# Substitutions in a helical minibinder against ribosome-binding factor A

The binder covered a surface of Ezakiella ribosome-binding factor A made up of a helix with exposed hydrophobic side chains and an adjoining, more polar region of strands and short connecting segments. The starting design was a 70-residue minibinder that laid two helices across this surface. All structures, and all gains, losses and unchanged outcomes, were computed rather than measured.

Target sequence: MDRRRQERINAEIKKVIAGALRDMKDPNVSSLTSVTEVSITNDLSFCDVKFSILGNNKEKNKIIETLKNAEGYFKTKIAKSISIRQVPELRIMLDDSIEYADHINSILKTLNIKHNDDNPLDEIEDYSNGEKYQNDDDFGRE

Starting binder sequence: SEEELTEILEKIYKFLEGLQQKFYDTYIEKMKELVGNEELMEKRRKYYNKVNKKIQEALKKLKKLIKEQQ

Computed backbone of the complex, before any changes:
Amino acid sequence: MDRRRQERINAEIKKVIAGALRDMKDPNVSSLTSVTEVSITNDLSFCDVKFSILGNNKEKNKIIETLKNAEGYFKTKIAKSISIRQVPELRIMLDDSIEYADHINSILKTLNIKHNDDNPLDEIEDYSNGEKYQNDDDFGRE
Amino acid sequence: SEEELTEILEKIYKFLEGLQQKFYDTYIEKMKELVGNEELMEKRRKYYNKVNKKIQEALKKLKKLIKEQQ
């Protein structure tokens, strides 16, 4: 399966899962949870589904187990909504991107033995990332 | 080697740009769903700001390191 077709299937599955999440019987689960990433394998055997969950670790673990136990519900929604030959097994997991970013920052701190504290380069930073950075500031900044 | 380090840093940079876009898109779509529930909207805004800040810090550090290799 080519990459463009795979990306289209991923987007379709993500939309289906987001809708199914909104329709779940436990509205506290649906209100605290977002689907952030869907990645199907080329052979359609597996689909990784990442959820972002608001809460402390105890709340996150409880909700992720609820989502894992709802795998059949999600697979039924996929089967009804998307025309694919095989419904994949879902590998449901927490999206731990904040922890990943923290880990990257820690590694970069270790590499900073040569670092430049070069404040005059902030202008370059604005132009290279500014559109997405400014959009974040426009919509999310307190 | 210096070339290998630069390639690794650029790959990480590109990955983090994609991650930033993913969380932005997710945040915007969820906020549309939550219109009218100010408590949940504020809770999600605070979470998004925390995640975005950490990604921005990593991107800033990577940009400086990549420039230093040039």
């Amino acid at each position: 399966m080519d990459r463009r077709r795979q990306e289209r299937i991923n987007a379709e599955i993500k939309k289906v899962i987001a809708g199914a999440l909104r329709d779940m019987k436990d509205p506290n689960v649906s209100s605290l949870t977002s689907v952030t990433e869907v990645s199907i394998t080329n052979d359609l055997s597996f689909c990784d589904v990442k959820f972002s969950i608001l809460g402390n670790n105890k709340e996150k673990n409880k909700i992720i187990e609820t989502l894992k136990n709802a795998e059949g519900y999600f697979k039924t929604k996929i089967a009804k909504s998307i025309s694919i030959r095989q419904v994949p097994e879902l590998r449901i997991m927490l999206d731990d991107s904040i922890e990943y970013a923290d880990h990257i920052n820690s590694i970069l701190k270790t590499l900073n033995i040569k670092h430049n504290d070069d404040n005059p380069l902030d202008e370059i930073e604005d132009y290279s990332n500014g559109e997405k950075y400014q959009n974040d500031d426009d919509f999310g900044r307190e | 080697s210096e070339e290998e380090l630069t390639e690794i840093l650029e790959k990480i940079y590109k990955f983090l740009e994609g991650l930033q876009q993913k969380f932005y898109d997710t945040y915007i779509e969820k906020m549309k769903e939550l219109v009218g529930n100010e408590e949940l909207m504020e809770k999600r805004r605070k979470y998004y700001n925390k995640v975005n800040k950490k990604i921005q810090e990593a991107l800033k550090k990577l940009k400086k390191l990549i420039k230093e290799q040039q």

In the binder's first helix, I12, F15 and L19 rested on target I104, Y100 and S97, respectively, while binder K22 paired with target E37 and D95. The second helix ran from target S31 and L54 to target L108. Each candidate was made from, and compared with, the working design, meaning the best design up to that point.

## A58I

Predicted affinity rose with A58I, in the second helix. The alanine had met target N105 through a backbone hydrogen bond, whereas isoleucine lay against target A101 and N105, suggesting a benefit from reaching this helix with the side chain. The binder shifted, and its K54 and K61 lost contact with target N105 and L108, respectively. A58I was carried forward.

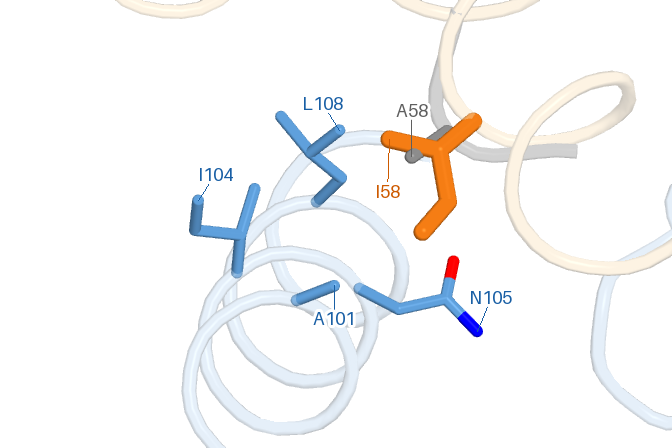
A58I near target A101, I104, N105 and L108, with the old binder laid onto the new pose; the old side chain is gray, the new one orange and target residues blue. Each close-up shows one of several predicted models, with close polar atoms joined by dashes; a bond that most other predictions lack is treated as absent in the text.

## I55L and K61R

The candidate carrying I55L and K61R ranked better and became the working design. Leucine settled against target I98, which isoleucine had only grazed. Where lysine had scarcely reached target N105, arginine hydrogen-bonded to it and lay along target L108 and K109, despite the latter's positive charge. Either closer fit could have supplied the gain.

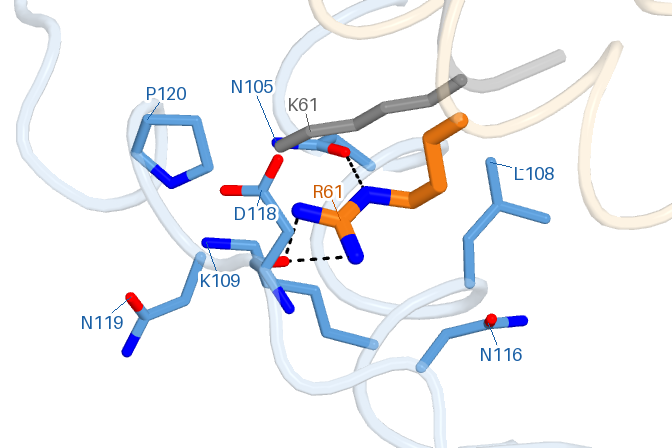
K61R with target residues including N105, L108 and K109.

## E33K and Y47R

With E33K and Y47R, predicted affinity fell sharply, and the pair was discarded. Binder E33 had been at the fringe of target A18 and R22, and binder Y47 had covered target L54. The candidate could not be placed reliably, so its contacts were unknown. Repulsion from target R22 or poorer packing at target L54 were possible causes.

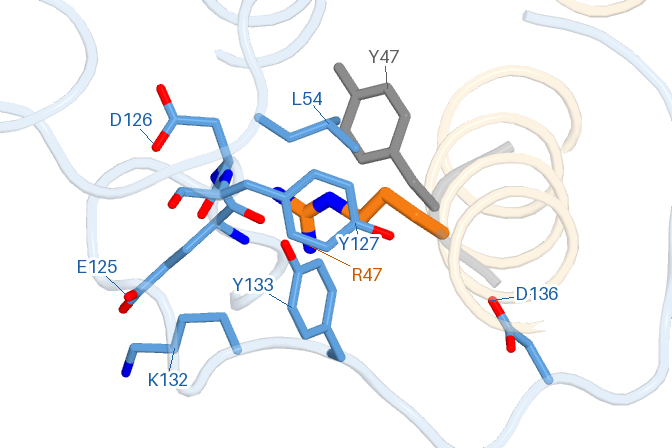
Y47R with target L54, E125, D126 and neighbors, the variant superimposed on the earlier design's pose.

## L40A and K50R

L40A and K50R left the ranking essentially unchanged and were not kept. Alanine gave up the marginal contact between binder L40 and target S31, while neither lysine nor arginine at position 50 engaged the target consistently.

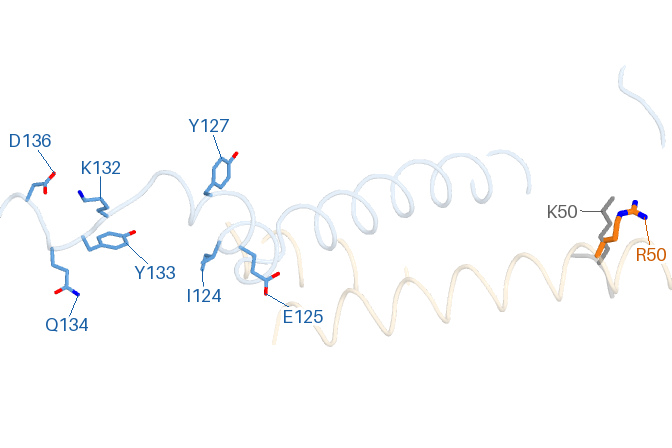
K50R with target residues including E125, Y127 and D136.

## E57N

The modelled interaction was about as strong after E57N, which was not adopted. Although the pose moved, neither side chain held a lasting target contact, so the charge here appeared to matter little.

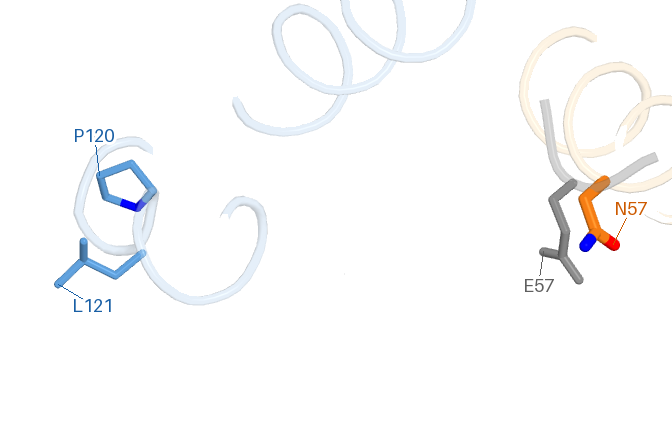
E57N with target P120 and L121.

## R44H and Y47E

Together, R44H and Y47E made no appreciable difference to predicted affinity. Arginine had hydrogen-bonded to target S34 and the backbone of target S31 and L32. Histidine kept only the S31 bond, while still touching target L54. Glutamate, like the tyrosine it replaced, lay against target L54, and it also reached target L32.

As the binder moved, its L16, F23 and L40 gained contacts with target I104, L54 and P27, respectively, but its K22 separated from target T36, E37 and D95. Gains and losses may have cancelled. The working design was retained.

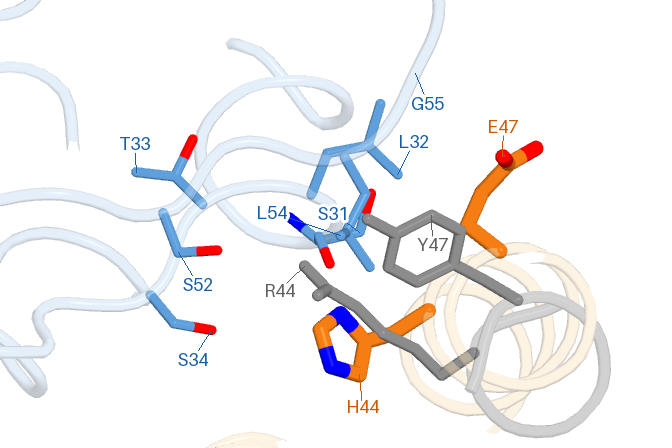
R44H and Y47E with target residues including S31, L32, S34 and L54.

## Y48M and I58S

The Y48M and I58S candidate ranked level with the working design and was set aside. Binder position 48 had no stable contact in either form. Serine replaced isoleucine's packing against target A101 and N105 with a hydrogen bond to N105, and binder F23 gained contacts with target T36 and D95. Hydrophobic bulk therefore seemed not to be the only workable option at position 58.

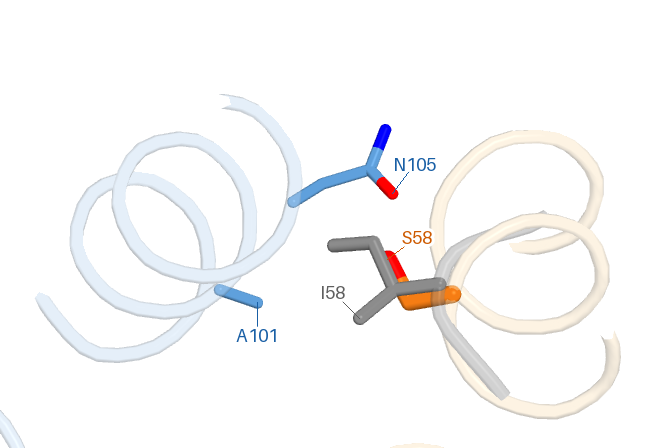
I58S with target A101 and N105, the old binder superimposed on the new pose.

## E33D

Predicted affinity held steady with E33D, in the first helix. In a shifted pose, aspartate formed a salt bridge with target R22, which glutamate had only brushed. Such pairs often yield little because both charges must shed water, which might explain the result. E33D was not kept.

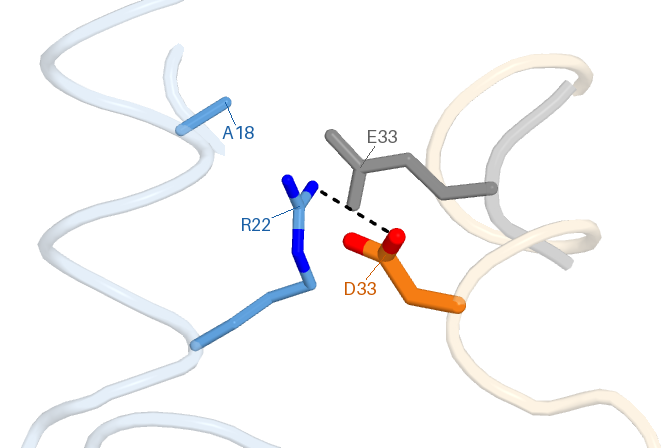
E33D with target A18 and R22.

## L16S and L65F

The modelled interaction became much weaker with L16S and L65F, and both were dropped. Binder L16 had rested on target A101, a contact that serine did not maintain. Phenylalanine preserved the contact of position 65 with target L108 and added target N112, while binder K22 gained a hydrogen bond to target S97. Losing a hydrophobic residue at position 16 was a plausible cause, but the bulkier ring at 65 could also have disturbed the fit.

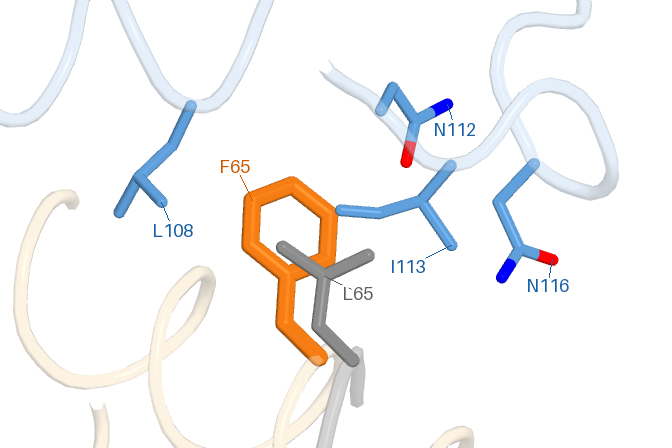
L65F with target L108, N112, I113 and N116.

## R44H and Q69Y

Pairing R44H with Q69Y raised predicted affinity, and both entered the working design. Histidine retained the hydrogen bond to the target S31 backbone and the contact with target L54, exchanging arginine's other hydrogen bonds for packing against target L32. Near the binder's C terminus, tyrosine just reached target L111, where glutamine had made no regular contact. The pose adjusted, and binder K22 gained a hydrogen bond to target S97. Since R44H had been neutral alongside Y47E, neither substitution could be credited alone.

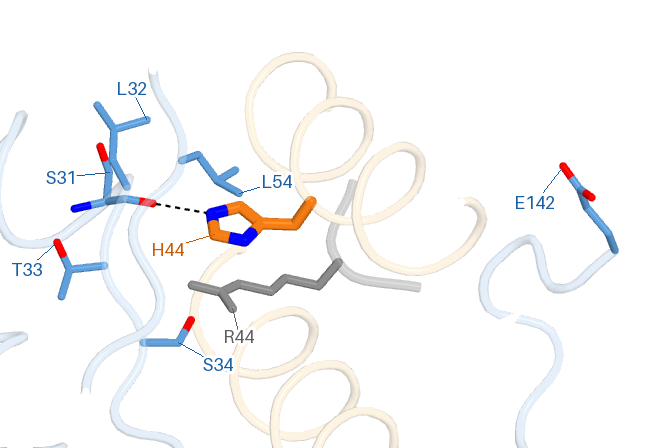
R44H with target residues including S31, L32, S34 and L54.

## E57A and K60R

E57A with K60R ranked about the same and was not retained. Neither position engaged the target steadily before or after. Binder Y69 gained packing and a hydrogen bond with target H115 in the altered pose, without evident benefit.

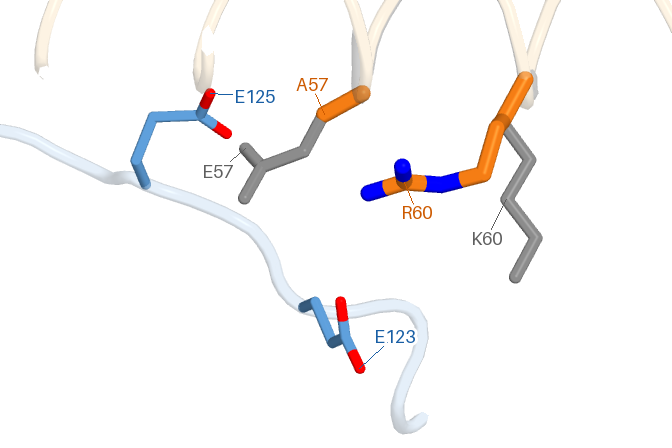
K60R and E57A with target E123 and E125, the old binder laid onto the new pose.

## K22H and L62V

Predicted affinity fell when K22H and L62V were introduced, so neither was kept. Histidine lost lysine's salt bridges to target E37 and D95 and its hydrogen bond to target S97, and only skimmed target T36. The shorter valine largely withdrew from target L108. Binder L16 and K30 also lost their packing against target A101 and S31, respectively. Reduced reach at either substituted position could have contributed, although the salt bridges had disappeared without a net penalty in the R44H and Y47E candidate.

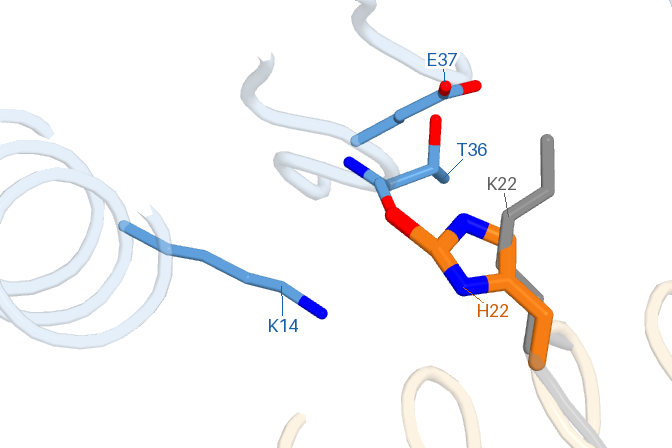
K22H with target K14, T36 and E37, the old binder overlaid on the new pose.

## K60R

On its own, K60R had no clear effect on the ranking and was left out. The pose changed, but both basic side chains lacked a persistent partner on the target.

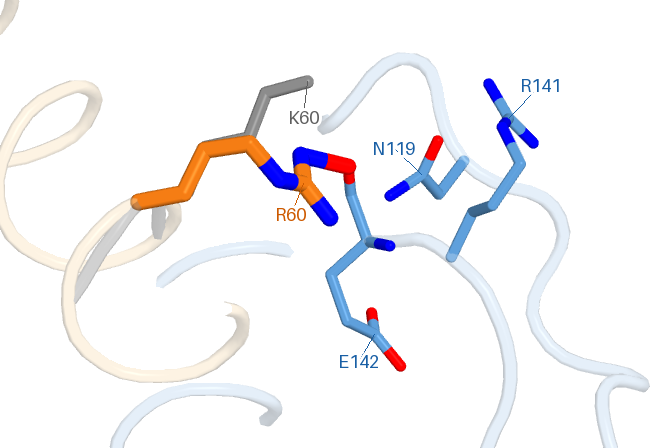
K60R with target N119, R141 and E142, the old binder laid onto the new pose.

## L40M and E57A

L40M and E57A produced a modelled interaction of similar strength and were not carried forward. Methionine extended leucine's contact with target S31 to target L32, while position 57 stayed disengaged. Binder L34 gained contact with target S31, but binder H44 lost target L32, suggesting that packing had mostly been redistributed.

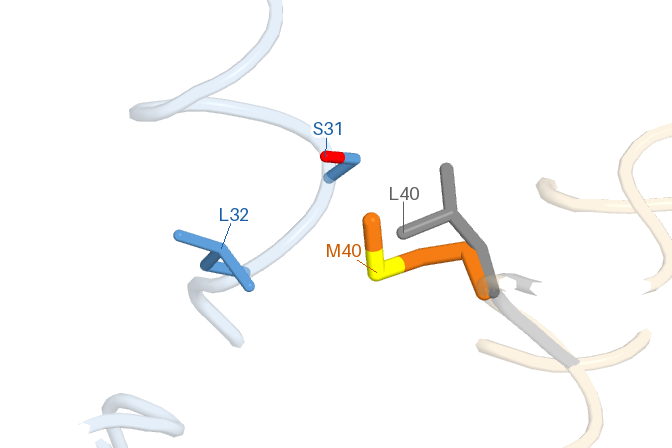
L40M with target S31 and L32, the old binder superimposed on the new pose.

## I12F and R61D

After I12F and R61D, predicted affinity remained comparable. Phenylalanine spread beyond isoleucine's partner, target I104, to target A101, N105 and L108. Aspartate kept a hydrogen bond to target N105 and formed a salt bridge with target K109, but lacked arginine's reach to target L108 and I113.

Binder L9 gained contact with target L108, whereas binder F15, L16 and L62 lost target I104, A101 and L108, respectively. The larger ring may simply have taken over its neighbors' surface. Neither substitution was adopted.

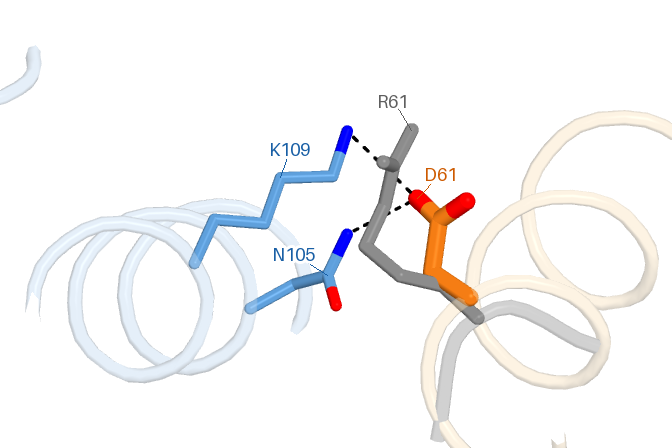
R61D with target N105 and K109, the old binder overlaid on the new pose.

## F15L and Y48E

The ranking hardly moved with F15L and Y48E, and the working design stood. Leucine lost the ring's contacts with target Y100 and I104, and position 48 again found no stable partner. Binder K54 gained contact with target I98, but the contacts did not clearly explain why the loss was tolerated.

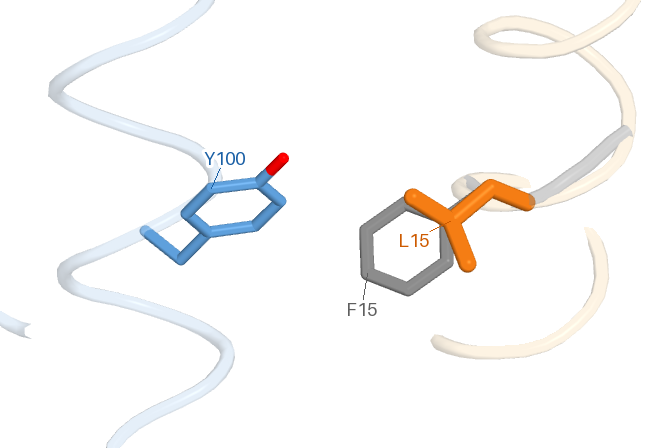
F15L with target Y100, the old binder laid onto the new pose.

## K43A

K43A left predicted affinity much as it was and was not kept. Despite a change of pose, lysine and alanine each made only glancing contact with target L54, implying that the long charged side chain added little.

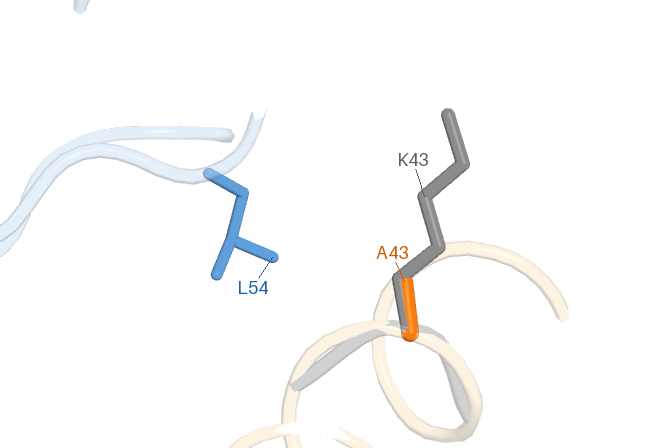
K43A with target L54, the old binder superimposed on the new pose.

## The design with R44H, I55L, A58I, K61R and Q69Y

The best design overall carried these five substitutions, all in the second helix. It ranked far better than the starting design, and its interface was predicted with confidence.

Final binder sequence: SEEELTEILEKIYKFLEGLQQKFYDTYIEKMKELVGNEELMEKHRKYYNKVNKKLQEILKRLKKLIKEYQ

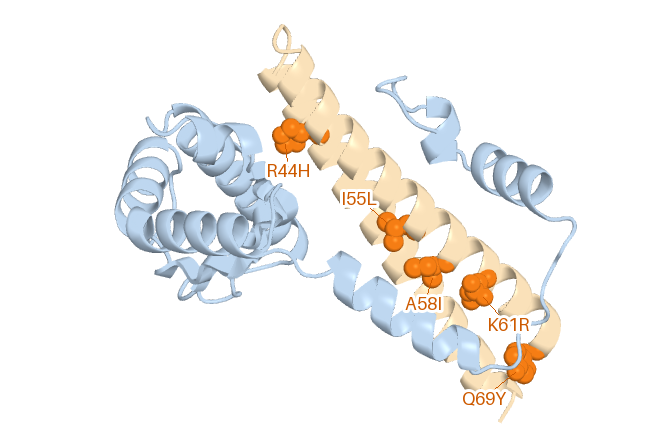
The final complex, with the target pale blue, the binder pale orange and side chains that differ from the start as orange spheres.

## What the predictions favored

Along the target helix, the predictions favored hydrophobic coverage: binder I12 on target I104, binder L16 and I58 on target A101, binder F23, V51 and L55 on target I98, and binder L62 and L65 on target L108. Side chains reaching target N105 suited binder positions 58 and 61. Isoleucine and arginine served there, although serine and aspartate, respectively, were tolerated in paired substitutions.

On the more polar region, the favored design placed binder K22 between target E37 and D95, with hydrogen-bond donors at binder positions 30 and 44 facing the target backbone from S30 to T33. Binder H44 and Y47 covered target L54. The changes tried at binder positions 40, 43, 48, 50, 57 and 60 offered little.

The changes to avoid were seen only in pairs: positive charges at binder positions 33 and 47, a small polar residue at 16 with an aromatic one at 65, and shorter replacements for both the lysine at 22 and the leucine at 62.